Researcher: The target is bacterial ribosome-binding factor A, and the binder is a nanobody, numbered sequentially along the chain shown.

Target sequence: MAKIRTGRVGEQIKKELSLLIQTELKDPRIGFITVTGVDVTNDLSQAKVYLSVLGDEEQKTSSLKALDKANGYLRSELGKRIRLRHIPELIFKIDESIAYGSRIEKLLSDIDKDEK
Starting nanobody: QVKLQESGGGLVQPGGSLRLSCASSVPLSSFNQMGWYRQAPGKQRELVAGIRGRDNTSYADSVKGRFTISRDDAKNTVFLQMNSLTTEDTAVYYCNALLVADREIYDYWGQGTQVTVSS

Here is the predicted structure of the unmutated complex.
Amino acid sequence: MAKIRTGRVGEQIKKELSLLIQTELKDPRIGFITVTGVDVTNDLSQAKVYLSVLGDEEQKTSSLKALDKANGYLRSELGKRIRLRHIPELIFKIDESIAYGSRIEKLLSDIDKDEK
Amino acid sequence: QVKLQESGGGLVQPGGSLRLSCASSVPLSSFNQMGWYRQAPGKQRELVAGIRGRDNTSYADSVKGRFTISRDDAKNTVFLQMNSLTTEDTAVYYCNALLVADREIYDYWGQGTQVTVSS
């Protein structure tokens, strides 16, 4: 029961955050960003927001800082859009699966070149 | 109805250059994000260059310094200038644009254009 409810909350947050990031955040440090997933804790106290961020490490860090600075604004806007008693704290993270996948693709490419 | 159409792909030798174009049937100001993706055989499609809003550009590490995304609003066209090409850049390149309307996010894709870097 709690798993199902937190999964639906995660999907709602993902949709509404994606809309907010695309339409309301004008900070130029927020570059090309996609919300790839949202995991909400069972007690609904925290939401881990996974992001795919285009750019080098400096741009990724700058984008995360800008999102963290906007955290209170984003939570306030989510409260207007999602029917929850308390909006979870937002914790922004780079999507490790995308970073890992890109690294694995590079390693596999190197192996293929060596075998040619 | 939004349509994106790529052109400018082809065969080029390593070290060469190509300029891809993506013509839009609507003003570019309609889009929240625009970008170029590529997909090599057997690999996942990857984002290589993007514009957020009017002029906020970003690049994947693998192409930074070699590729330049740009836009010409009068021609409703997005460009990808590709310099210093290597065989690793061989892929189908896709133009993508993202539009937010009526609380929904819409993705538009072109048909793709083949870029082959071969000696």

Structures and effects alike are computed here, not measured: each effect reflects how favourably a structure prediction model judges the interface. The first design carries Leu99Met, in CDR3. What does it do?

Modeller: The mutation is predicted to be advantageous, so this design becomes the parent, the version that later mutations build on. Neither Leu99 nor Met99 holds a steady contact with the target. The visible change is next door, where the binder's Val100 now also rests against the target's Leu19. That extra nonpolar contact may help, but the contacts explain the gain only thinly.

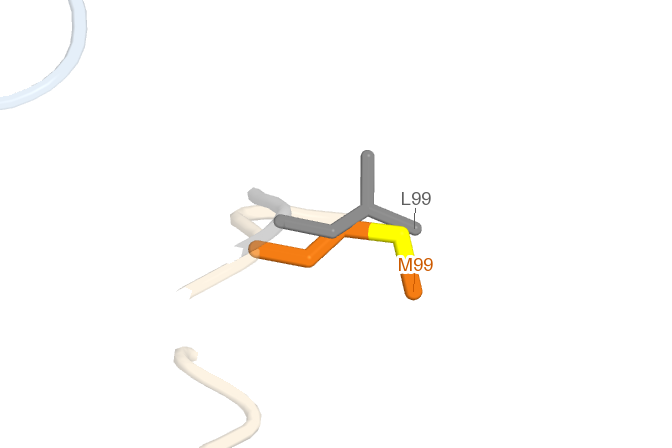
Leu99Met in close-up, with the old side chain in gray and the new one in orange; no target residue (blue in these views) is close enough to be drawn. Throughout, dashed lines are the polar contacts of just the one model drawn; a bond that most other predictions lack is treated as absent in the text.

Researcher: Next, three mutations together: Gly50Phe in CDR2, with Arg103Gln and Glu104Asp in CDR3.

Modeller: Together they are predicted to be severely damaging, and the parent stays. In the parent, Gly50 only grazes the target's Phe32 and Leu54. Arg103 forms a salt bridge with the target's Glu16, despite having the target's Arg81 nearby, and Glu104 forms one with the target's Lys15. The model finds no reliable placement for the new design, so its contacts can't be read. Gln103 is uncharged and cannot keep a salt bridge, which may contribute, but the three effects can't be separated.

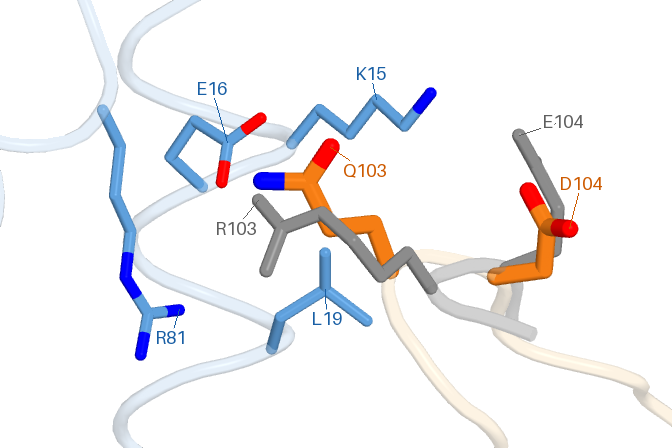
Arg103Gln and Glu104Asp, with the new design laid onto the earlier pose, near target residues Lys15, Glu16, Leu19 and Arg81.

Researcher: What about Gly50Val, Ile51Val and Tyr59Ile, all in or beside the CDR2 loop?

Modeller: This combination is also predicted to impair binding severely, so the parent is unchanged. All three original residues sit at the edge of the contact: Gly50 lightly meets the target's Phe32 and Leu54, Ile51 meets Phe32, and Tyr59 meets Leu54 and Gly55. Again the model doesn't settle on a trustworthy pose. Branched side chains may crowd this tight region, though which of the three matters most is unknown.

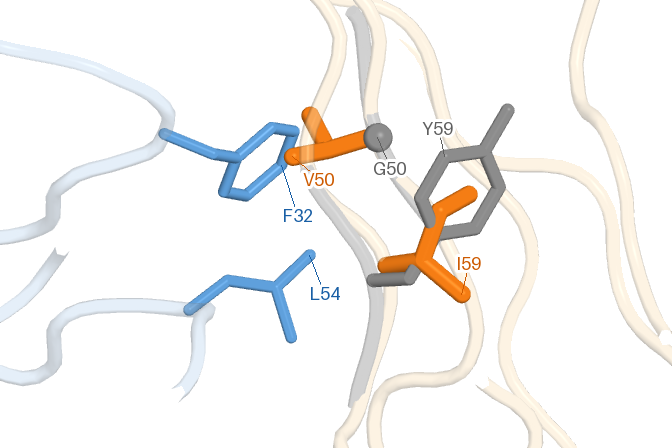
Gly50Val and Tyr59Ile, with the new design laid onto the earlier pose, near the target's Phe32 and Leu54.

Researcher: Ser58 is also in CDR2. What happens with Ser58Phe?

Modeller: It is predicted to be damaging, and the parent is kept. Ser58 sits against the target's Leu54; Phe58 reaches Gly31 and Phe32 as well. Yet its neighbours lose ground. The binder's Arg52 swaps a hydrogen bond to the backbone of the target's Ile30 for one to that of Gly31, and no longer lies against Gly31. Asn56 drops its hydrogen bond to the backbone of Pro28. The bulky ring probably gains nonpolar contact at the expense of polar contacts around it.

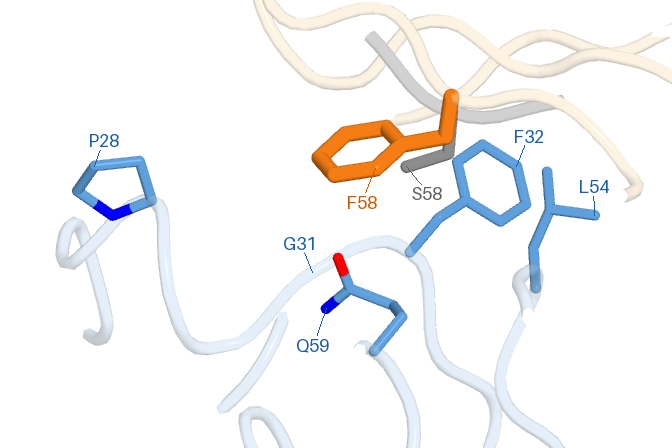
Ser58Phe beside target residues Pro28, Gly31, Phe32, Leu54 and Gln59.

Researcher: And Leu98Thr, in CDR3?

Modeller: This one is predicted to be tolerated, with essentially no change, so it isn't carried forward. Leu98 lies against the target's Gln22, whereas the smaller Thr98 has no steady contact with the target. Meanwhile, the binder's Asn32 comes to rest against that same Gln22. This may compensate for the lost leucine contact.

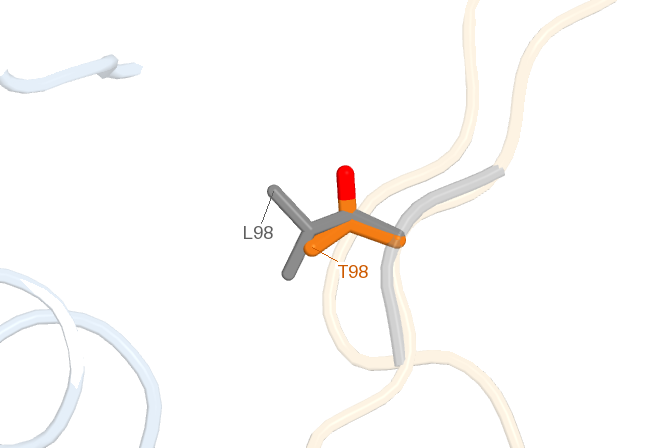
Leu98Thr, with the old binder laid onto the new pose; no target residue is close enough to be drawn.

Researcher: Now Arg52His, in CDR2.

Modeller: Binding is predicted to be impaired, and the parent remains. Arg52 hydrogen-bonds to the backbone of the target's Ile21, Leu25 and Ile30, and lies along Ile30 and Gly31. His52 makes none of those hydrogen bonds and instead sits against Gly31 and Phe32. Elsewhere, the binder's Gln33 loses its hydrogen bond to Gln22, and Asn56 loses the one to the backbone of Pro28. New contacts appear too, including a salt bridge from the binder's Arg45 to the target's Glu105. The shorter histidine probably can't replace arginine's several polar contacts.

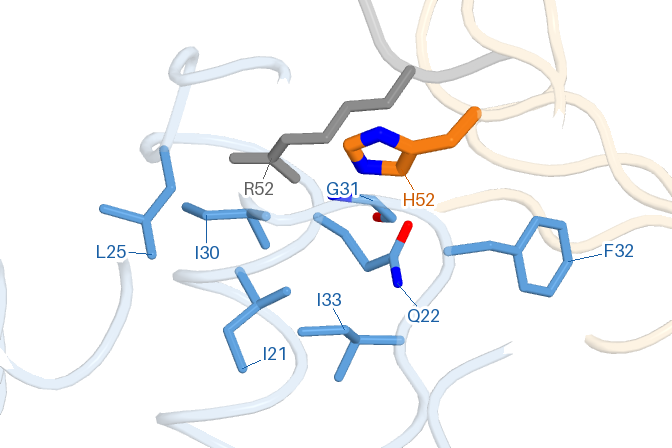
Arg52His near target residues Ile21, Gln22, Leu25, Ile30, Gly31, Phe32 and Ile33.

Researcher: Further along CDR3 is Ile105. How does Ile105Gln fare?

Modeller: Swapping it is predicted to be tolerated, at about the parent's level, and the parent keeps its isoleucine. Ile105 nestles against the target's Ser18 and Leu19. Gln105 touches both only lightly, along with Gln22. A polar side chain seems acceptable here, which suggests that the isoleucine's nonpolar contact isn't worth much.

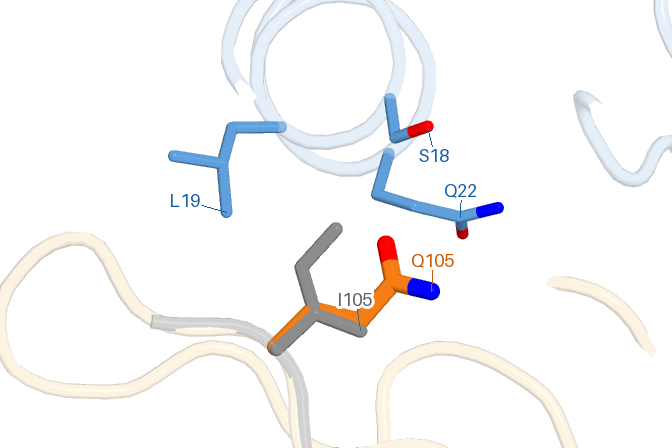
Ile105Gln, with the old binder laid onto the new pose, near the target's Ser18, Leu19 and Gln22.

Researcher: Same position, but with a charge: Ile105Glu.

Modeller: That is predicted to improve binding, and the design becomes the new parent. Glu105 still lies against the target's Ser18 and Leu19, but adds a hydrogen bond to Ser18 and a salt bridge with the target's Lys106. The binder's Arg52 loses its hydrogen bond to the backbone of Ile30 in this model. The negative charge probably suits this spot because of the nearby lysine.

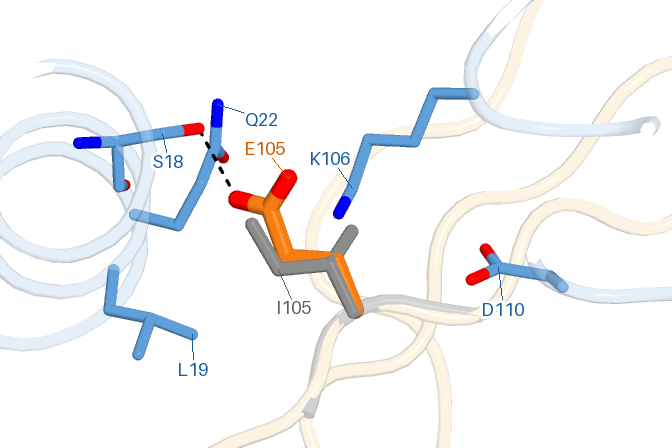
Ile105Glu, with the old binder laid onto the new pose, near target residues Ser18, Leu19, Gln22, Lys106 and Asp110.

Researcher: Asn96Asp, at the start of CDR3, also introduces a negative charge.

Modeller: Here the mutation is predicted to be severely damaging, so the parent stands. Asn96 hydrogen-bonds to the target's Arg103. An aspartate might be expected to pair well with an arginine, yet the model finds no dependable pose. The contacts don't explain why.

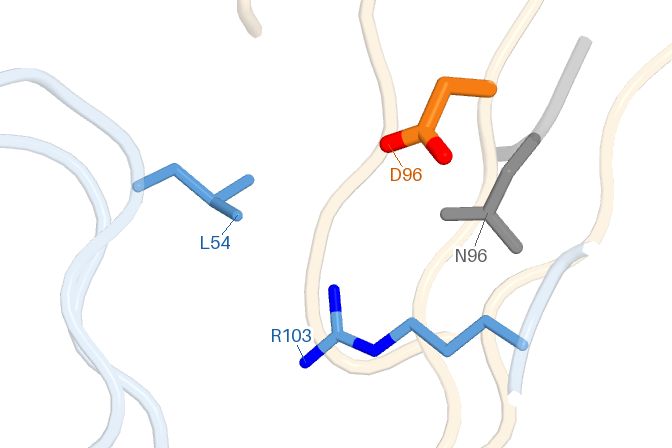
Asn96Asp near the target's Leu54 and Arg103.

Researcher: Back to position 52, with Arg52Leu.

Modeller: A large loss is predicted: the mutation is severely damaging, and the parent keeps Arg52. In this parent, the arginine hydrogen-bonds to the backbone of the target's Ile21 and Leu25 and lies along Ile30 and Gly31. With Leu52, the placement is too uncertain to interpret. Leucine's side chain can't form hydrogen bonds, which probably leaves those backbone groups without a partner.

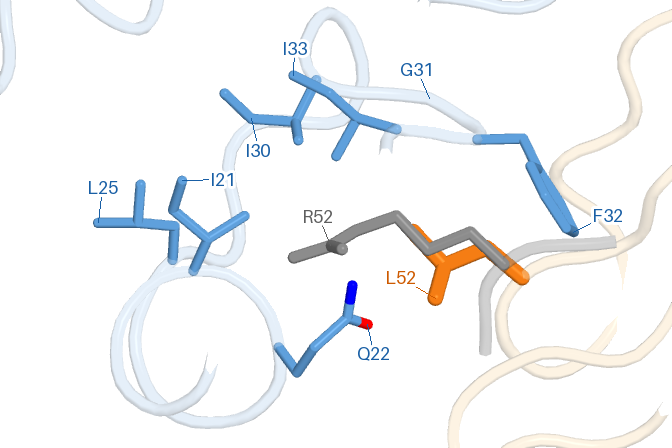
Arg52Leu, with the new design laid onto the earlier pose, near target residues Ile21, Gln22, Leu25, Ile30, Gly31, Phe32 and Ile33.

Researcher: Three more around CDR2: Ile51Ser, Asp55Thr and Tyr59Phe.

Modeller: As a set, they are predicted to be advantageous, and all three enter the parent. Their own contacts hardly change. Residue 51 still brushes the target's Phe32, residue 59 still brushes Leu54 and Gly55, and residue 55 has no steady contact either way. What changes is nearby: the binder's Arg52 and Asn56 each gain a hydrogen bond to the backbone of the target's Ile30. The set may help the loop present these two residues, but no single mutation can be credited.

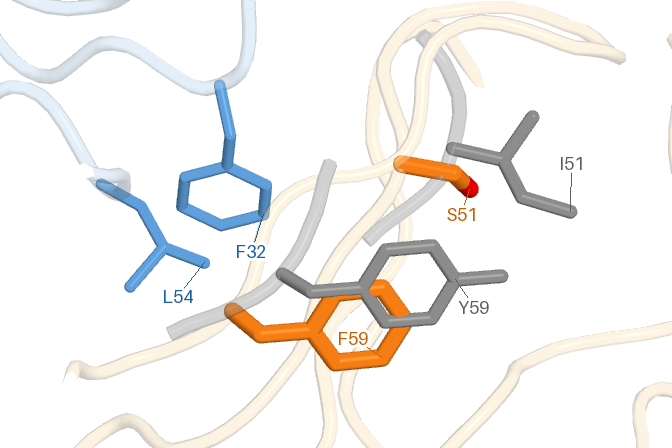
Tyr59Phe and Ile51Ser near the target's Phe32 and Leu54.

Researcher: In CDR1, what does Gln33Tyr do?

Modeller: It is predicted to impair binding severely, so Gln33 stays in the parent. That glutamine hydrogen-bonds to the side chain of the target's Gln22 and to the backbone of Ile33, while lying against Gln22 and Phe32. No reliable pose emerges with Tyr33. The larger aromatic ring may simply not fit where glutamine does.

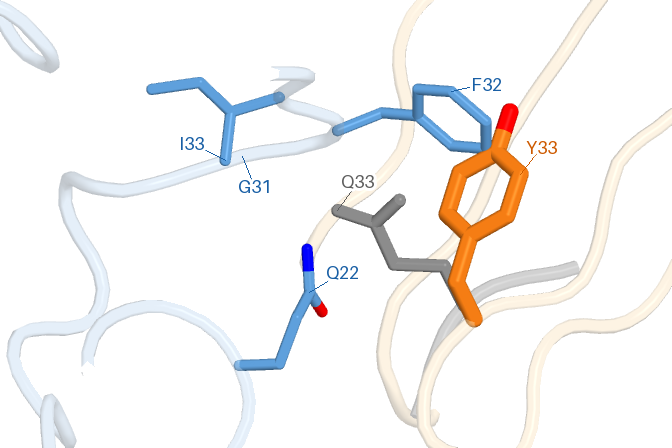
Gln33Tyr, with the new design laid onto the earlier pose, near the target's Gln22, Gly31, Phe32 and Ile33.

Researcher: And Arg52Ile, Val100Ala and Arg103Leu in one design?

Modeller: Severe damage is predicted for the trio, and the parent is retained. Arg52 has its three backbone hydrogen bonds, to the target's Ile21, Leu25 and Ile30. Val100 lies against Leu19, Gln22 and Thr23, and Arg103 pairs with Glu16 while resting against Arg81. None of the replacements can be placed with confidence. Losing two positive charges probably hurts, in keeping with the other mutations at position 52, but the shares of the three can't be told apart.

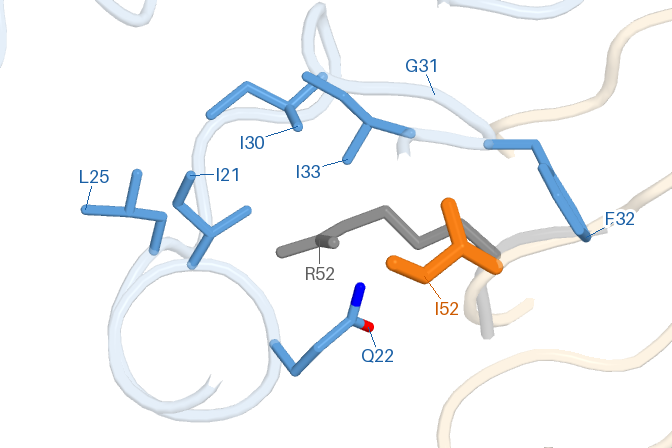
Arg52Ile, with the new design laid onto the earlier pose, near target residues Ile21, Gln22, Leu25, Ile30, Gly31, Phe32 and Ile33.

Researcher: Another triple: Asn32Phe in CDR1, with Ser58Gly and Phe59Tyr in CDR2.

Modeller: This set is predicted to be severely damaging, leaving the parent as it was. Asn32 hydrogen-bonds to the backbone of the target's Gln22. Ser58 hydrogen-bonds to the backbone of Leu54 and to Gln59, and Phe59 makes only light contact with Leu54 and Gly55. The new pose is unreliable. Phe32 and Gly58 both lack polar side chains, so lost hydrogen bonds are a plausible cause, though the mutations aren't isolated.

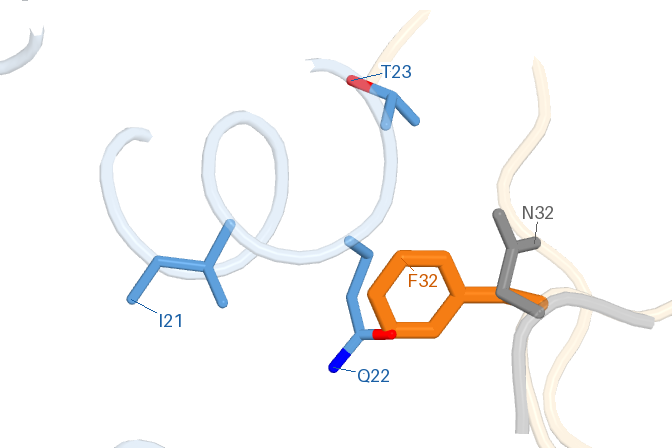
Asn32Phe, with the new design laid onto the earlier pose, near the target's Ile21, Gln22 and Thr23.

Researcher: Position 105 again, now Glu105Tyr.

Modeller: The mutation is predicted to be severely damaging, and the parent keeps Glu105. The glutamate hydrogen-bonds to the target's Ser18 and rests against Leu19. Tyr105 still lies against both residues but lacks the hydrogen bond and the negative charge. That can't be the whole story, since isoleucine and glutamine lack them too and cost far less. The tyrosine's bulk may add to the problem, though the contacts don't show how.

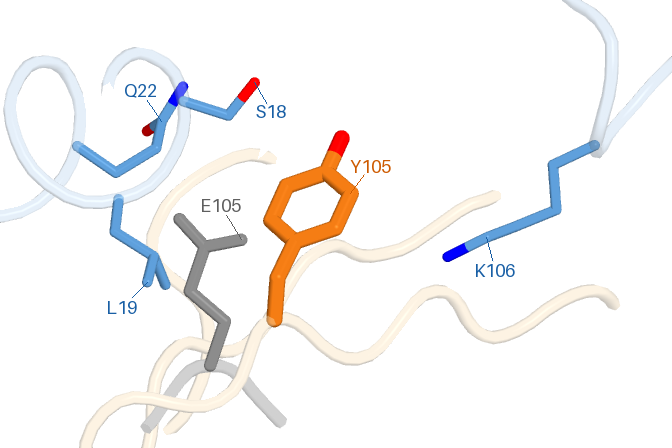
Glu105Tyr near the target's Ser18, Leu19, Gln22 and Lys106.

Researcher: What of Gly35Asn, in CDR1?

Modeller: Binding is predicted to be severely impaired, so the parent doesn't change. Gly35 makes only slight contact with the target's Phe32, and the model can't place the asparagine design dependably. Glycine has no side chain, so there may be too little room for one here.

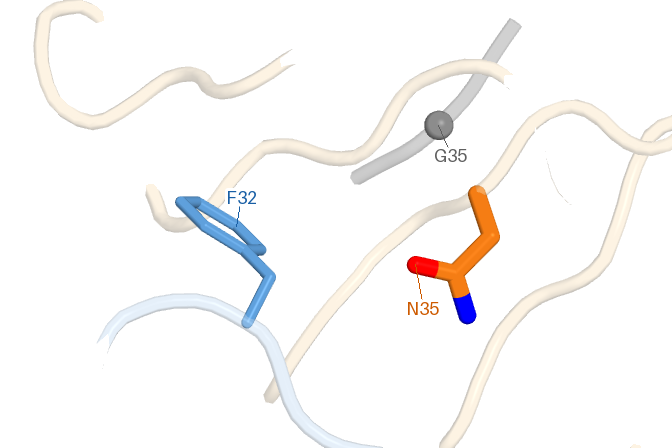
Gly35Asn near the target's Phe32.

Researcher: Which design is the best overall, then?

Modeller: It is the parent set by the Ile51Ser, Asp55Thr and Tyr59Phe design, which also carries Leu99Met and Ile105Glu. It is predicted to bind far better than the starting nanobody, with a confidently modelled interface.

Best nanobody: QVKLQESGGGLVQPGGSLRLSCASSVPLSSFNQMGWYRQAPGKQRELVAGSRGRTNTSFADSVKGRFTISRDDAKNTVFLQMNSLTTEDTAVYYCNALMVADREEYDYWGQGTQVTVSS

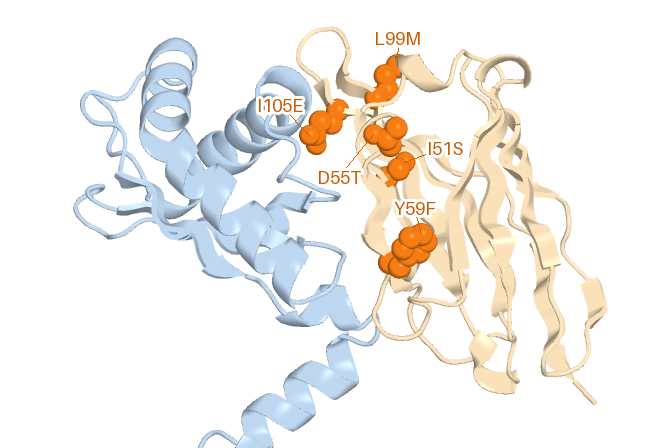
The whole complex, with the target in pale blue, the nanobody in pale orange and the side chains that differ from the start as orange spheres.

Researcher: What does this target want from a binder?

Modeller: The predictions favor polar side chains that reach the target's exposed backbone. Position 52 is the clearest case: arginine serves Ile21, Leu25 and Ile30, while histidine is damaging and leucine severely so. Position 33 favors glutamine over tyrosine. Asn32, Asn56 and Ser58 also make backbone hydrogen bonds; at 58, phenylalanine is damaging, while glycine was seen only in a failing combination.

Charge matters in CDR3. Arg103 faces the target's Glu16 and Glu104 faces Lys15, so keeping both is sensible, though neither was tested alone. Position 105 prefers glutamate, accepts isoleucine or glutamine less favorably, and rejects tyrosine. Charge isn't a universal remedy, however: Asn96 should stay asparagine.

Nonpolar contact plays a supporting part. Leu47 meets Phe32 and Leu54, and Val100 meets Leu19, while position 98 tolerates threonine as well as leucine.

Above all, avoid bulk where space seems short. Gly35 is best left alone, and Gly50 probably is too, although its mutations were only tried alongside others. Small changes at 51, 55 and 59 can help as a set, even without new contacts of their own.